Side-chain swaps in a nanobody against an MmcQ/YjbR family protein

The starting design is a 119-residue nanobody modelled with its three CDR loops and part of its framework lying against the target, an MmcQ/YjbR family DNA-binding protein from Bacteroidota, or possibly one domain of it. Every structure and binding effect described here is computed, and none is an experimental measurement.

Target sequence: MWKKPPFGPDTLVFKIGGKIFLLVGLDQIDELRFNVKCNPERAIELREKYEHTVLPGYHMNKKHWNTIIANRELDDKKLEELILHSYSLIMESLPTKIKQEIKGGS

Starting nanobody: QVQLVESGGGLVQPGGSLRLSCAASGFTLLILAMYWVRQAPGKGPEWLSHMNIIGSNAKYTDSVKGRFTISRDNAKNTLYLQMNSLKPDDTAVYYCVALALGGGIYWYWGQGTQVTVSS

Co-folded model of the target and the binder:
């Protein structure tokens, strides 16, 4: 409907337990990008395999974060997998009490 | 066939309450966030609230904080907006909006439900 949604910030920030697991850039309506945490060895493998689609994390720690360009060769199932991988890594990194509160409260 | 269907609108007196529902269907892919947006007569769209479907983060615009509560039922893929202490200024068409995967990341809009707050 609109060129750019008139609603909210230009970047959506997704957190679990106070930590970021996903950033979605909304400022480039033609080429949406998102930042996800990734296992460092896998991050390198993905950048090598998809060198024009999986990039070192923009404004994030480049060892642990990738920037994904959503409209290229990665299919939707793979995009979902990368997002959920990031969620899992952040969830595993949380203090045990916080993890229990999230799992128990849901 | 992606579809968002709002319901629960209607006529209510000032100070009253309504609960809006938004049923999401046809999404075979991850929904990232769901939103409530309203449009009053003669005005542009107003962002009210959103909830990240993954995680526990909900946000509200200042004019509805403390009066409106966004919630969801992931098992039913349904978003809710509990609206309390309604004012005539809340009269609008209320839209459910989803940000979801689908060959990229896209916005999906519902058809809207009318809320009228009047004596």
């Amino acid at each position: 409907m609109w060129k750019k949604p008139p609603f909210g910030p230009d970047t959506l920030v997704f957190k679990i337990g106070g930590k970021i697991f996903l950033l979605v850039g909304l400022d480039q309506i033609d080429e949406l990008r998102f930042n996800v945490k990734c296992n460092p060895e896998r991050a390198i493998e993905l950048r090598e395999k998809y060198e024009h689609t999986v990039l070192p994390g923009y404004h994030m720690n480049k060892k642990h974060w990738n920037t994904i360009i959503a409209n290229r060769e990665l299919d939707d199932k793979k995009l979902e997998e990368l997002i959920l991988h990031s969620y899992s890594l952040i969830m595993e990194s949380l203090p045990t009490k916080i993890k229990q509160e999230i799992k128990g409260g849901s | 066939q992606v579809q968002l269907v709002e319901s629960g609108g209607g006529l209510v007196q000032p100070g009253g309450s309504l609960r809006l529902s938004c049923a999401a269907s046809g999404f075979t892919l991850l929904i990232l966030a769901m939103y409530w947006v309203r449009q009053a007569p003669g005005k542009g769209p107003e962002w009210l609230s959103h909830m990240n479907i993954i995680g526990s983060n909900a946000k509200y615009t200042d004019s509805v904080k403390g009066r409106f509560t966004i919630s969801r039922d992931n098992a039913k893929n349904t978003l809710y907006l509990q609206m309390n202490s309604l004012k005539p200024d809340d009269t609008a068409v209320y839209y459910c909006v989803a940000l979801a995967l689908g060959g990229g990341i896209y916005w999906y809009w519902g058809q809207g439900t009318q809320v009228t707050v009047s004596s």

Numbering is sequential along each chain and follows no antibody scheme. Along a target helix, the binder's Leu29 rests on Asp76, its Leu30 on Glu80 and Ile83, and its Leu101 on Leu79 and Glu80. On the target's strands, Phe14 is covered by the binder's Leu32, Ala33 and Asn52, while binder Ile54 lies against target Phe21 and the helix's Tyr87. CDR3 also reaches the target's loops, and the framework gathers around target Trp2 and Phe7. Each variant is made from the running best, initially this design, and compared with it.

With G103L in CDR3, computed binding goes down. The glycine's backbone hydrogen-bonds to target Asp76, whereas the leucine variant has no reliable pose. Glycine allows backbone angles that leucine resists, and the loop may need them to make this bond.

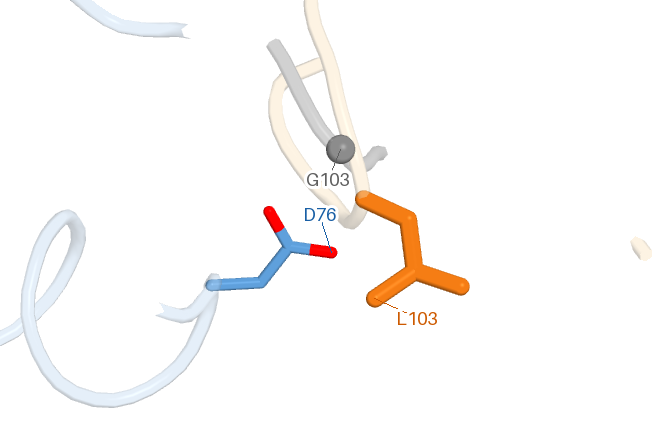
G103L laid onto the earlier pose near target Asp76, with the old side chain gray, the new one orange and target residues blue. Only one of the repeated predictions is pictured each time, with dashes for its possible hydrogen bonds; the discussion ignores those that don't recur across predictions.

L101Y, also in CDR3, is expected to give a weaker binder. The leucine sits against Leu79 and Glu80 of the target helix, and with tyrosine the complex cannot be modelled with confidence. A long, rigid ring may be too much for this space.

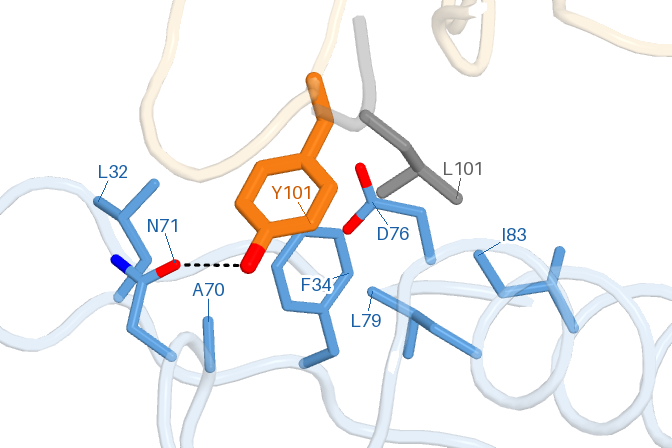
L101Y with target Asp76, Leu79, Ile83 and their neighbours.

The calculation disfavors L30K in CDR1. Leucine packs against target Glu80 and Ile83, and the lysine variant's placement is uncertain. Lysine could in principle pair with the glutamate, but hydrophobic cover for the isoleucine seems to matter more.

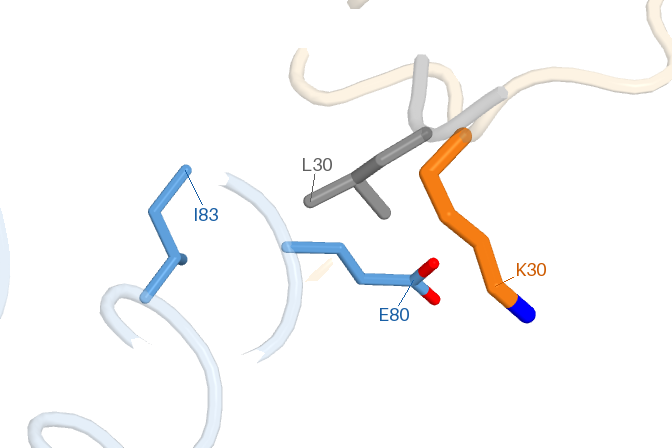
L30K beside target Glu80 and Ile83.

Y35H in CDR1 is predicted to be severely damaging. The tyrosine only grazes target Leu12, yet histidine leaves no dependable pose. So light a contact does not explain so large a loss.

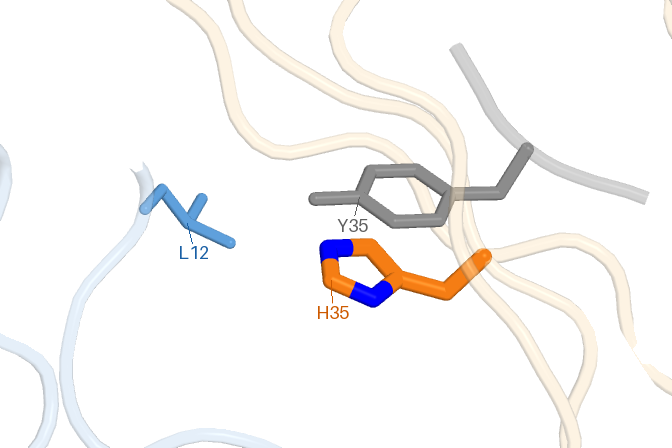
Y35H next to target Leu12.

When the same position takes lysine, in Y35K, computed binding drops steeply. Again a marginal contact with target Leu12 gives way to an uncertain pose. Tyr35 may support the binder's own loops, or its hydrophobic surroundings may suit smaller polar or charged groups poorly.

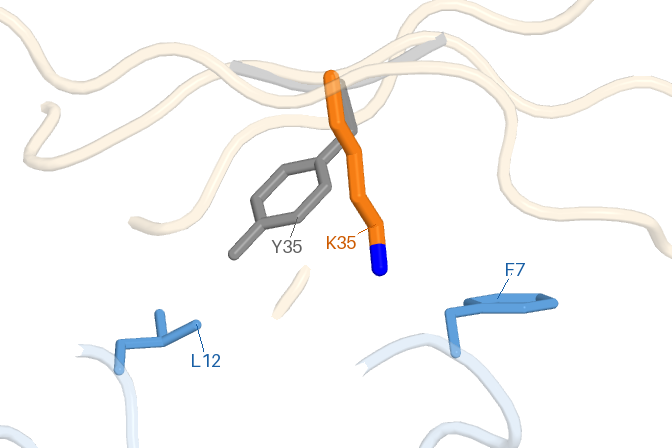
Y35K laid onto the earlier pose, with target Phe7 and Leu12.

G102K in CDR3 is predicted to be tolerated, with essentially no change. Like the glycine, the lysine just brushes target Asp76, and no salt bridge appears. Binder Pro45 picks up a contact with target Pro6, but the starting design remains the running best.

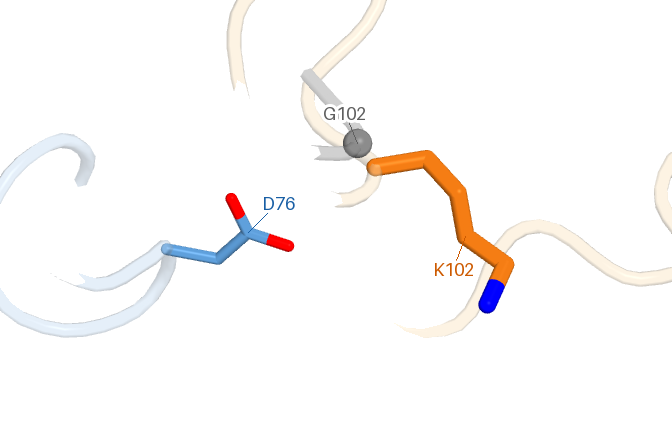
G102K near target Asp76.

The modelled interface deteriorates badly with N52W in CDR2. Asparagine hydrogen-bonds to the backbone of target Val13 and packs on Phe14, while tryptophan yields no trustworthy pose. A small polar side chain suits an exposed strand backbone, and an indole probably cannot fit with the same geometry.

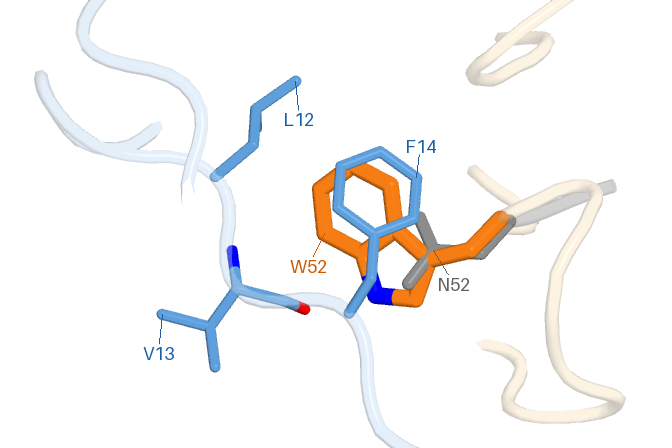
N52W laid onto the earlier pose, with target Leu12, Val13 and Phe14.

L32F in CDR1 is disfavored by the calculation. The binder's leucine lies on target Phe14, and the variant cannot be placed reliably. Two aromatic rings can pack well together, but here the larger, flatter side chain may be short of room.

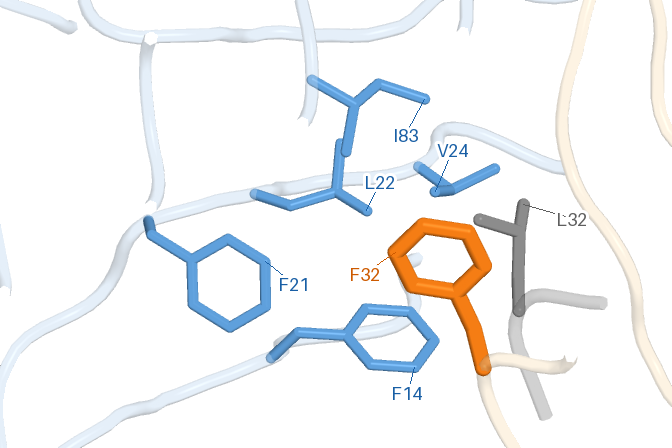
L32F among target Phe14, Phe21, Leu22, Val24 and Ile83.

The pair L29Y/L101I is expected to make a much stronger binder. Where binder Leu29 met only target Asp76, tyrosine spreads over Asp76, Lys77 and Glu80. Ile101 keeps the leucine's hold on target Leu79 and Glu80 and adds Asp76. Binder Leu30 also gains a backbone hydrogen bond to target Glu80 and reaches Leu84. Fuller coverage of the helix is the likely reason, though this variant cannot divide the credit between its swaps. Both are carried forward in the new running best.

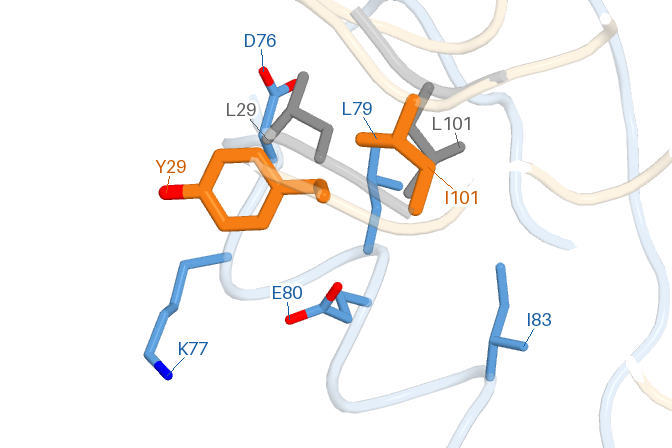
L29Y/L101I against target Asp76, Lys77, Leu79, Glu80 and Ile83.

On this background, Y35H sends computed binding sharply down. Tyr35 now packs on target Leu12, and histidine makes no lasting contact with the target. The smaller, more polar ring apparently cannot stand in for tyrosine in either setting.

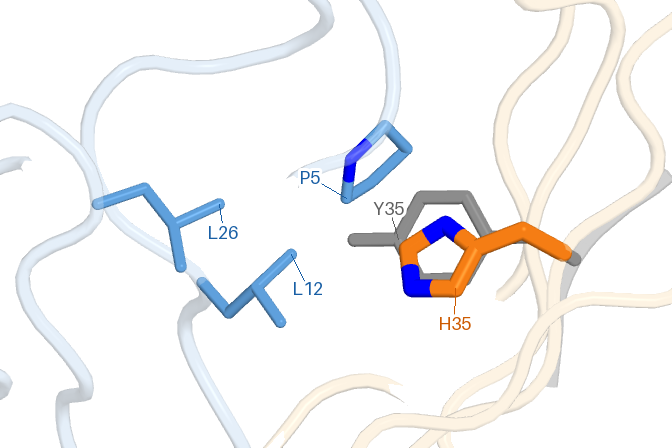
Y35H with target Pro5, Leu12 and Leu26.

Y29H is strongly disfavored by the calculation. The tyrosine spans target Asp76, Lys77 and Glu80, and with histidine the pose becomes uncertain. Simply having a ring is not enough, and tyrosine's greater reach and surface may be what this stretch of helix rewards.

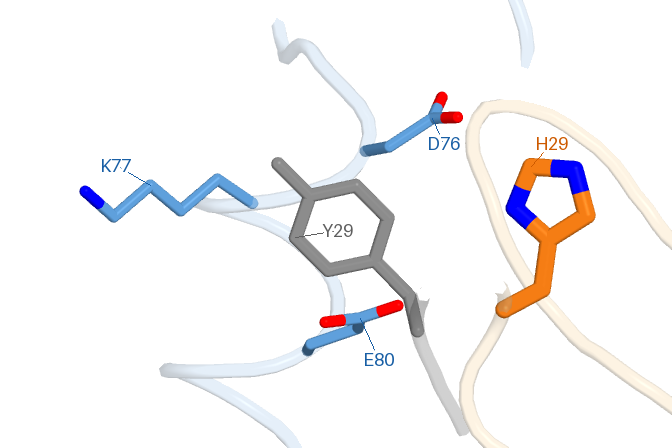
Y29H beside target Asp76, Lys77 and Glu80.

Y29F/G104S is expected to be a far weaker binder. Phe29 holds none of the tyrosine's helix contacts steadily. In CDR3, Gly104 had a backbone hydrogen bond to target Asp76, whereas serine only skims target Asn71. Binder Tyr106 gains contacts with target Leu32, Ala70 and Asn71, but the binder's Leu30 loses its hydrogen bond to target Glu80 and its contact with Leu84, and its Ile101 lets go of Glu80. The hold on the helix loosens, which could reflect the missing hydroxyl, the missing glycine or both.

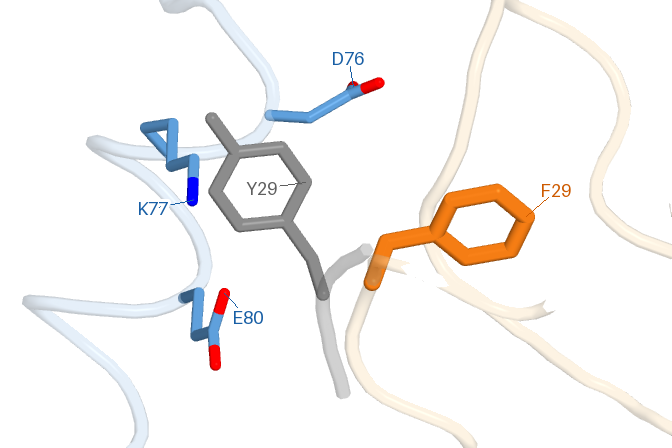
The Y29F swap with target Asp76, Lys77 and Glu80.

With W107F in CDR3, the modelled interface improves. Tryptophan lay on target Pro5 and Leu26, while phenylalanine keeps Leu26 and trades the proline for target Ile29. Binder Trp109 gains packing on target Phe7, and binder Tyr35 eases off target Leu12. The smaller ring may settle better between the two aliphatic loop residues. The swap joins the running best.

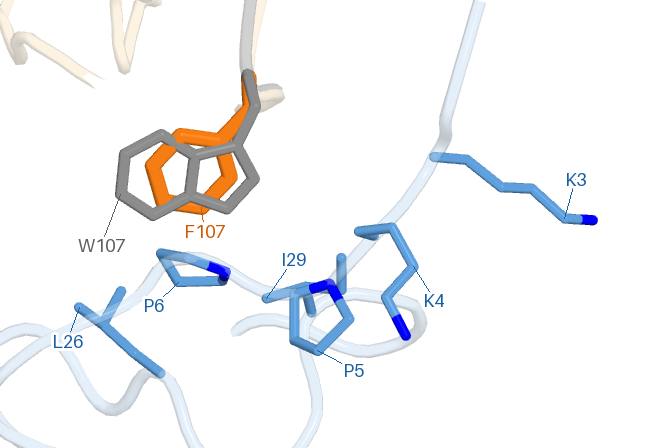
W107F with target Pro5, Leu26, Ile29 and nearby residues.

G102I/I105A lowers computed binding. Ile102 is as peripheral to target Asp76 as the glycine was. In CDR3, Ile105 packed on target Leu32, Phe34 and Ala70, and alanine retains only Phe34, along with the backbone hydrogen bond to target Asn71. The binder's own Leu32 now reaches target Phe34, but its Tyr29 loses its helix contacts. An underfilled hydrophobic patch is a plausible cause, although the two swaps are not separated.

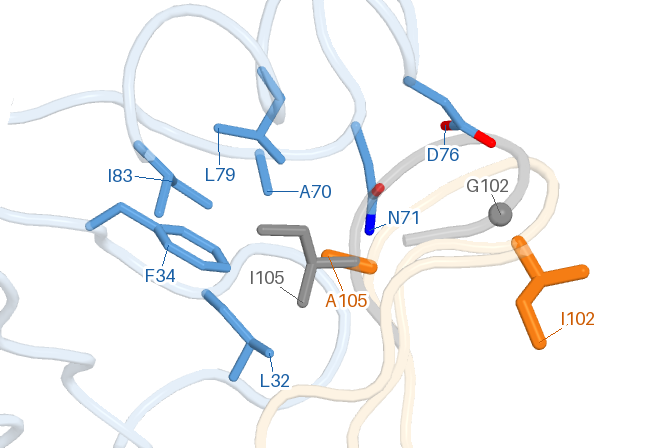
G102I/I105A with target Leu32, Phe34, Ala70, Asn71 and Asp76.

I101L, which restores the starting residue, is predicted to be very damaging. Leucine still meets target Leu79 and Glu80 but gives up Asp76. Binder Ile105 loses its backbone hydrogen bond to target Asn71, while binder Trp47 gains a contact with target Pro6. This isolates the value of Ile101 on the present background. Its branch close to the backbone may fit the helix and set the loop in a way that neither leucine nor tyrosine does.

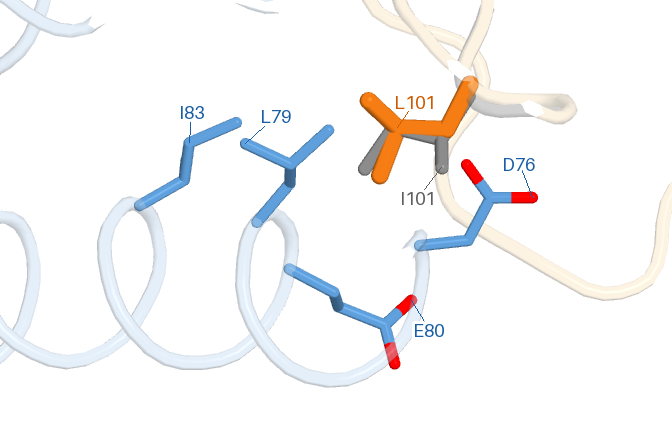
I101L against target Asp76, Leu79, Glu80 and Ile83.

For A33Y/Y35L in CDR1, the modelled interface deteriorates greatly. Ala33 lightly touches target Leu12 and Phe14, and Tyr35 lightly touches target Phe7, Leu12 and Leu26. The variant has no credible pose. Crowding at 33 or loss of the ring at 35 could each be responsible, and these faint contacts cannot tell us which.

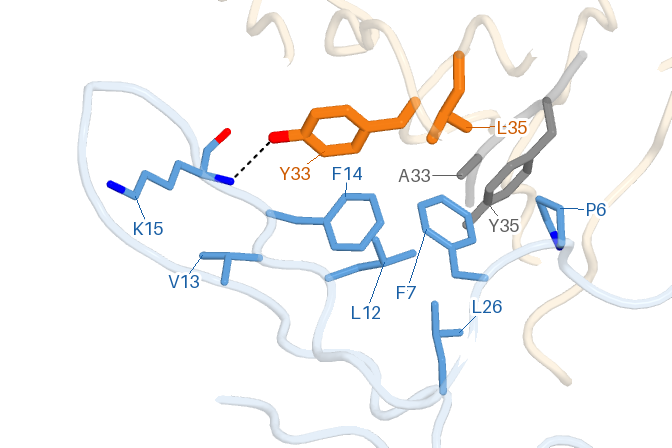
A33Y/Y35L with target Phe7, Leu12, Phe14, Leu26 and their neighbours.

The calculation heavily disfavors L30D/I54L. Binder Leu30 had packed on target Glu80, Ile83 and Leu84 and hydrogen-bonded to Glu80 through its backbone, but aspartate keeps no stable contact. In CDR2, Ile54 lay on target Phe21, whereas leucine just grazes target Pro9, and the nanobody sits in a different pose. An acid beside a glutamate and two hydrophobic residues is a likely liability, though the swap at 54 may contribute.

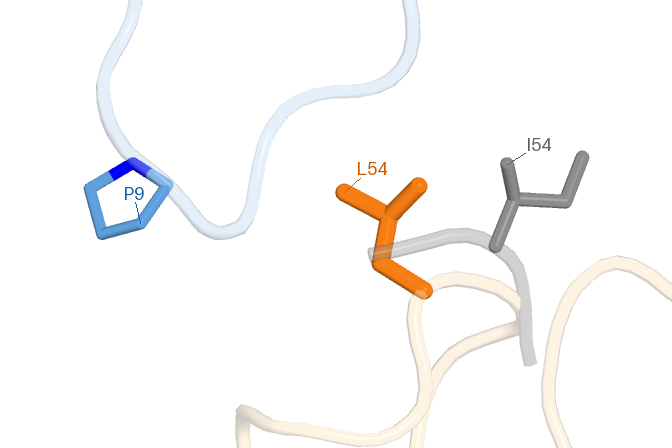
I54L near target Pro9, with the old binder laid onto the new pose.

With I105L, computed binding goes up. Leucine keeps the isoleucine's packing on target Leu32, Phe34 and Ala70 and its backbone hydrogen bond to Asn71. Elsewhere, the binder's Leu32 gains target Leu22, while its Gln39 and Trp47 lose target Trp2 and Pro9, respectively. The contacts do not clearly explain the gain, though leucine's shape may fill the patch more comfortably. This swap is carried forward.

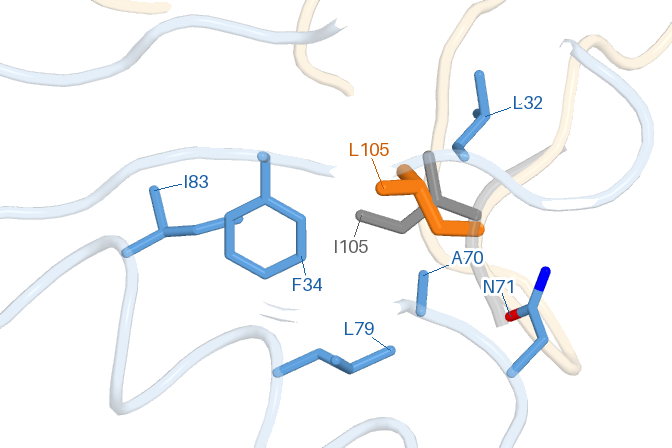
I105L with target Leu32, Phe34, Ala70, Asn71, Leu79 and Ile83.

The best design overall is therefore L29Y/L101I/I105L/W107F. It has a confidently modelled interface and is expected to be a much stronger binder than the start.

Final nanobody: QVQLVESGGGLVQPGGSLRLSCAASGFTYLILAMYWVRQAPGKGPEWLSHMNIIGSNAKYTDSVKGRFTISRDNAKNTLYLQMNSLKPDDTAVYYCVALAIGGGLYFYWGQGTQVTVSS

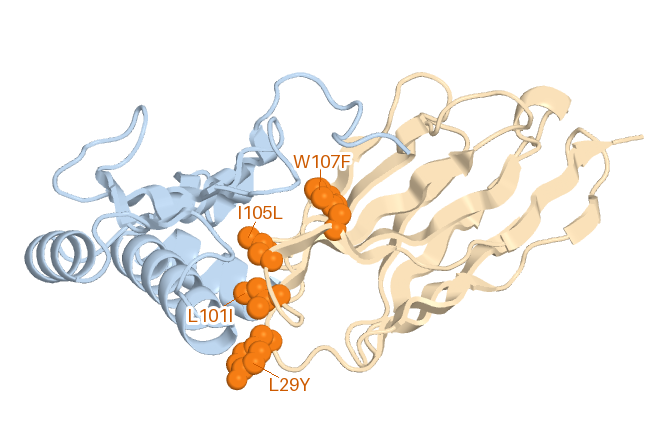
The whole final complex, with the target pale blue, the binder pale orange and side chains that differ from the start as orange spheres.

The predictions favor a binder that covers the target helix from Asp76 to Leu84, with tyrosine at binder position 29, a hydrophobic leucine at 30 and a beta-branched isoleucine at 101. They favor keeping the binder's glycines at 103 and 104, whose backbones hydrogen-bond to target Asp76, although 104 was changed only as part of a pair. Binder position 105 does best with leucine against target Leu32, Phe34 and Ala70, and 107 with phenylalanine against target Leu26 and Ile29. Over the target's strands, the preference is for leucine at binder position 32, a small hydrogen-bonding asparagine at 52 and tyrosine at 35, even though that ring's contacts are modest. Binder position 102 accepts lysine without predicted benefit. The calculations argue against large aromatics at binder positions 32, 52 and 101, leucine at 103, charge at 30, histidine at 29, and histidine or lysine at 35.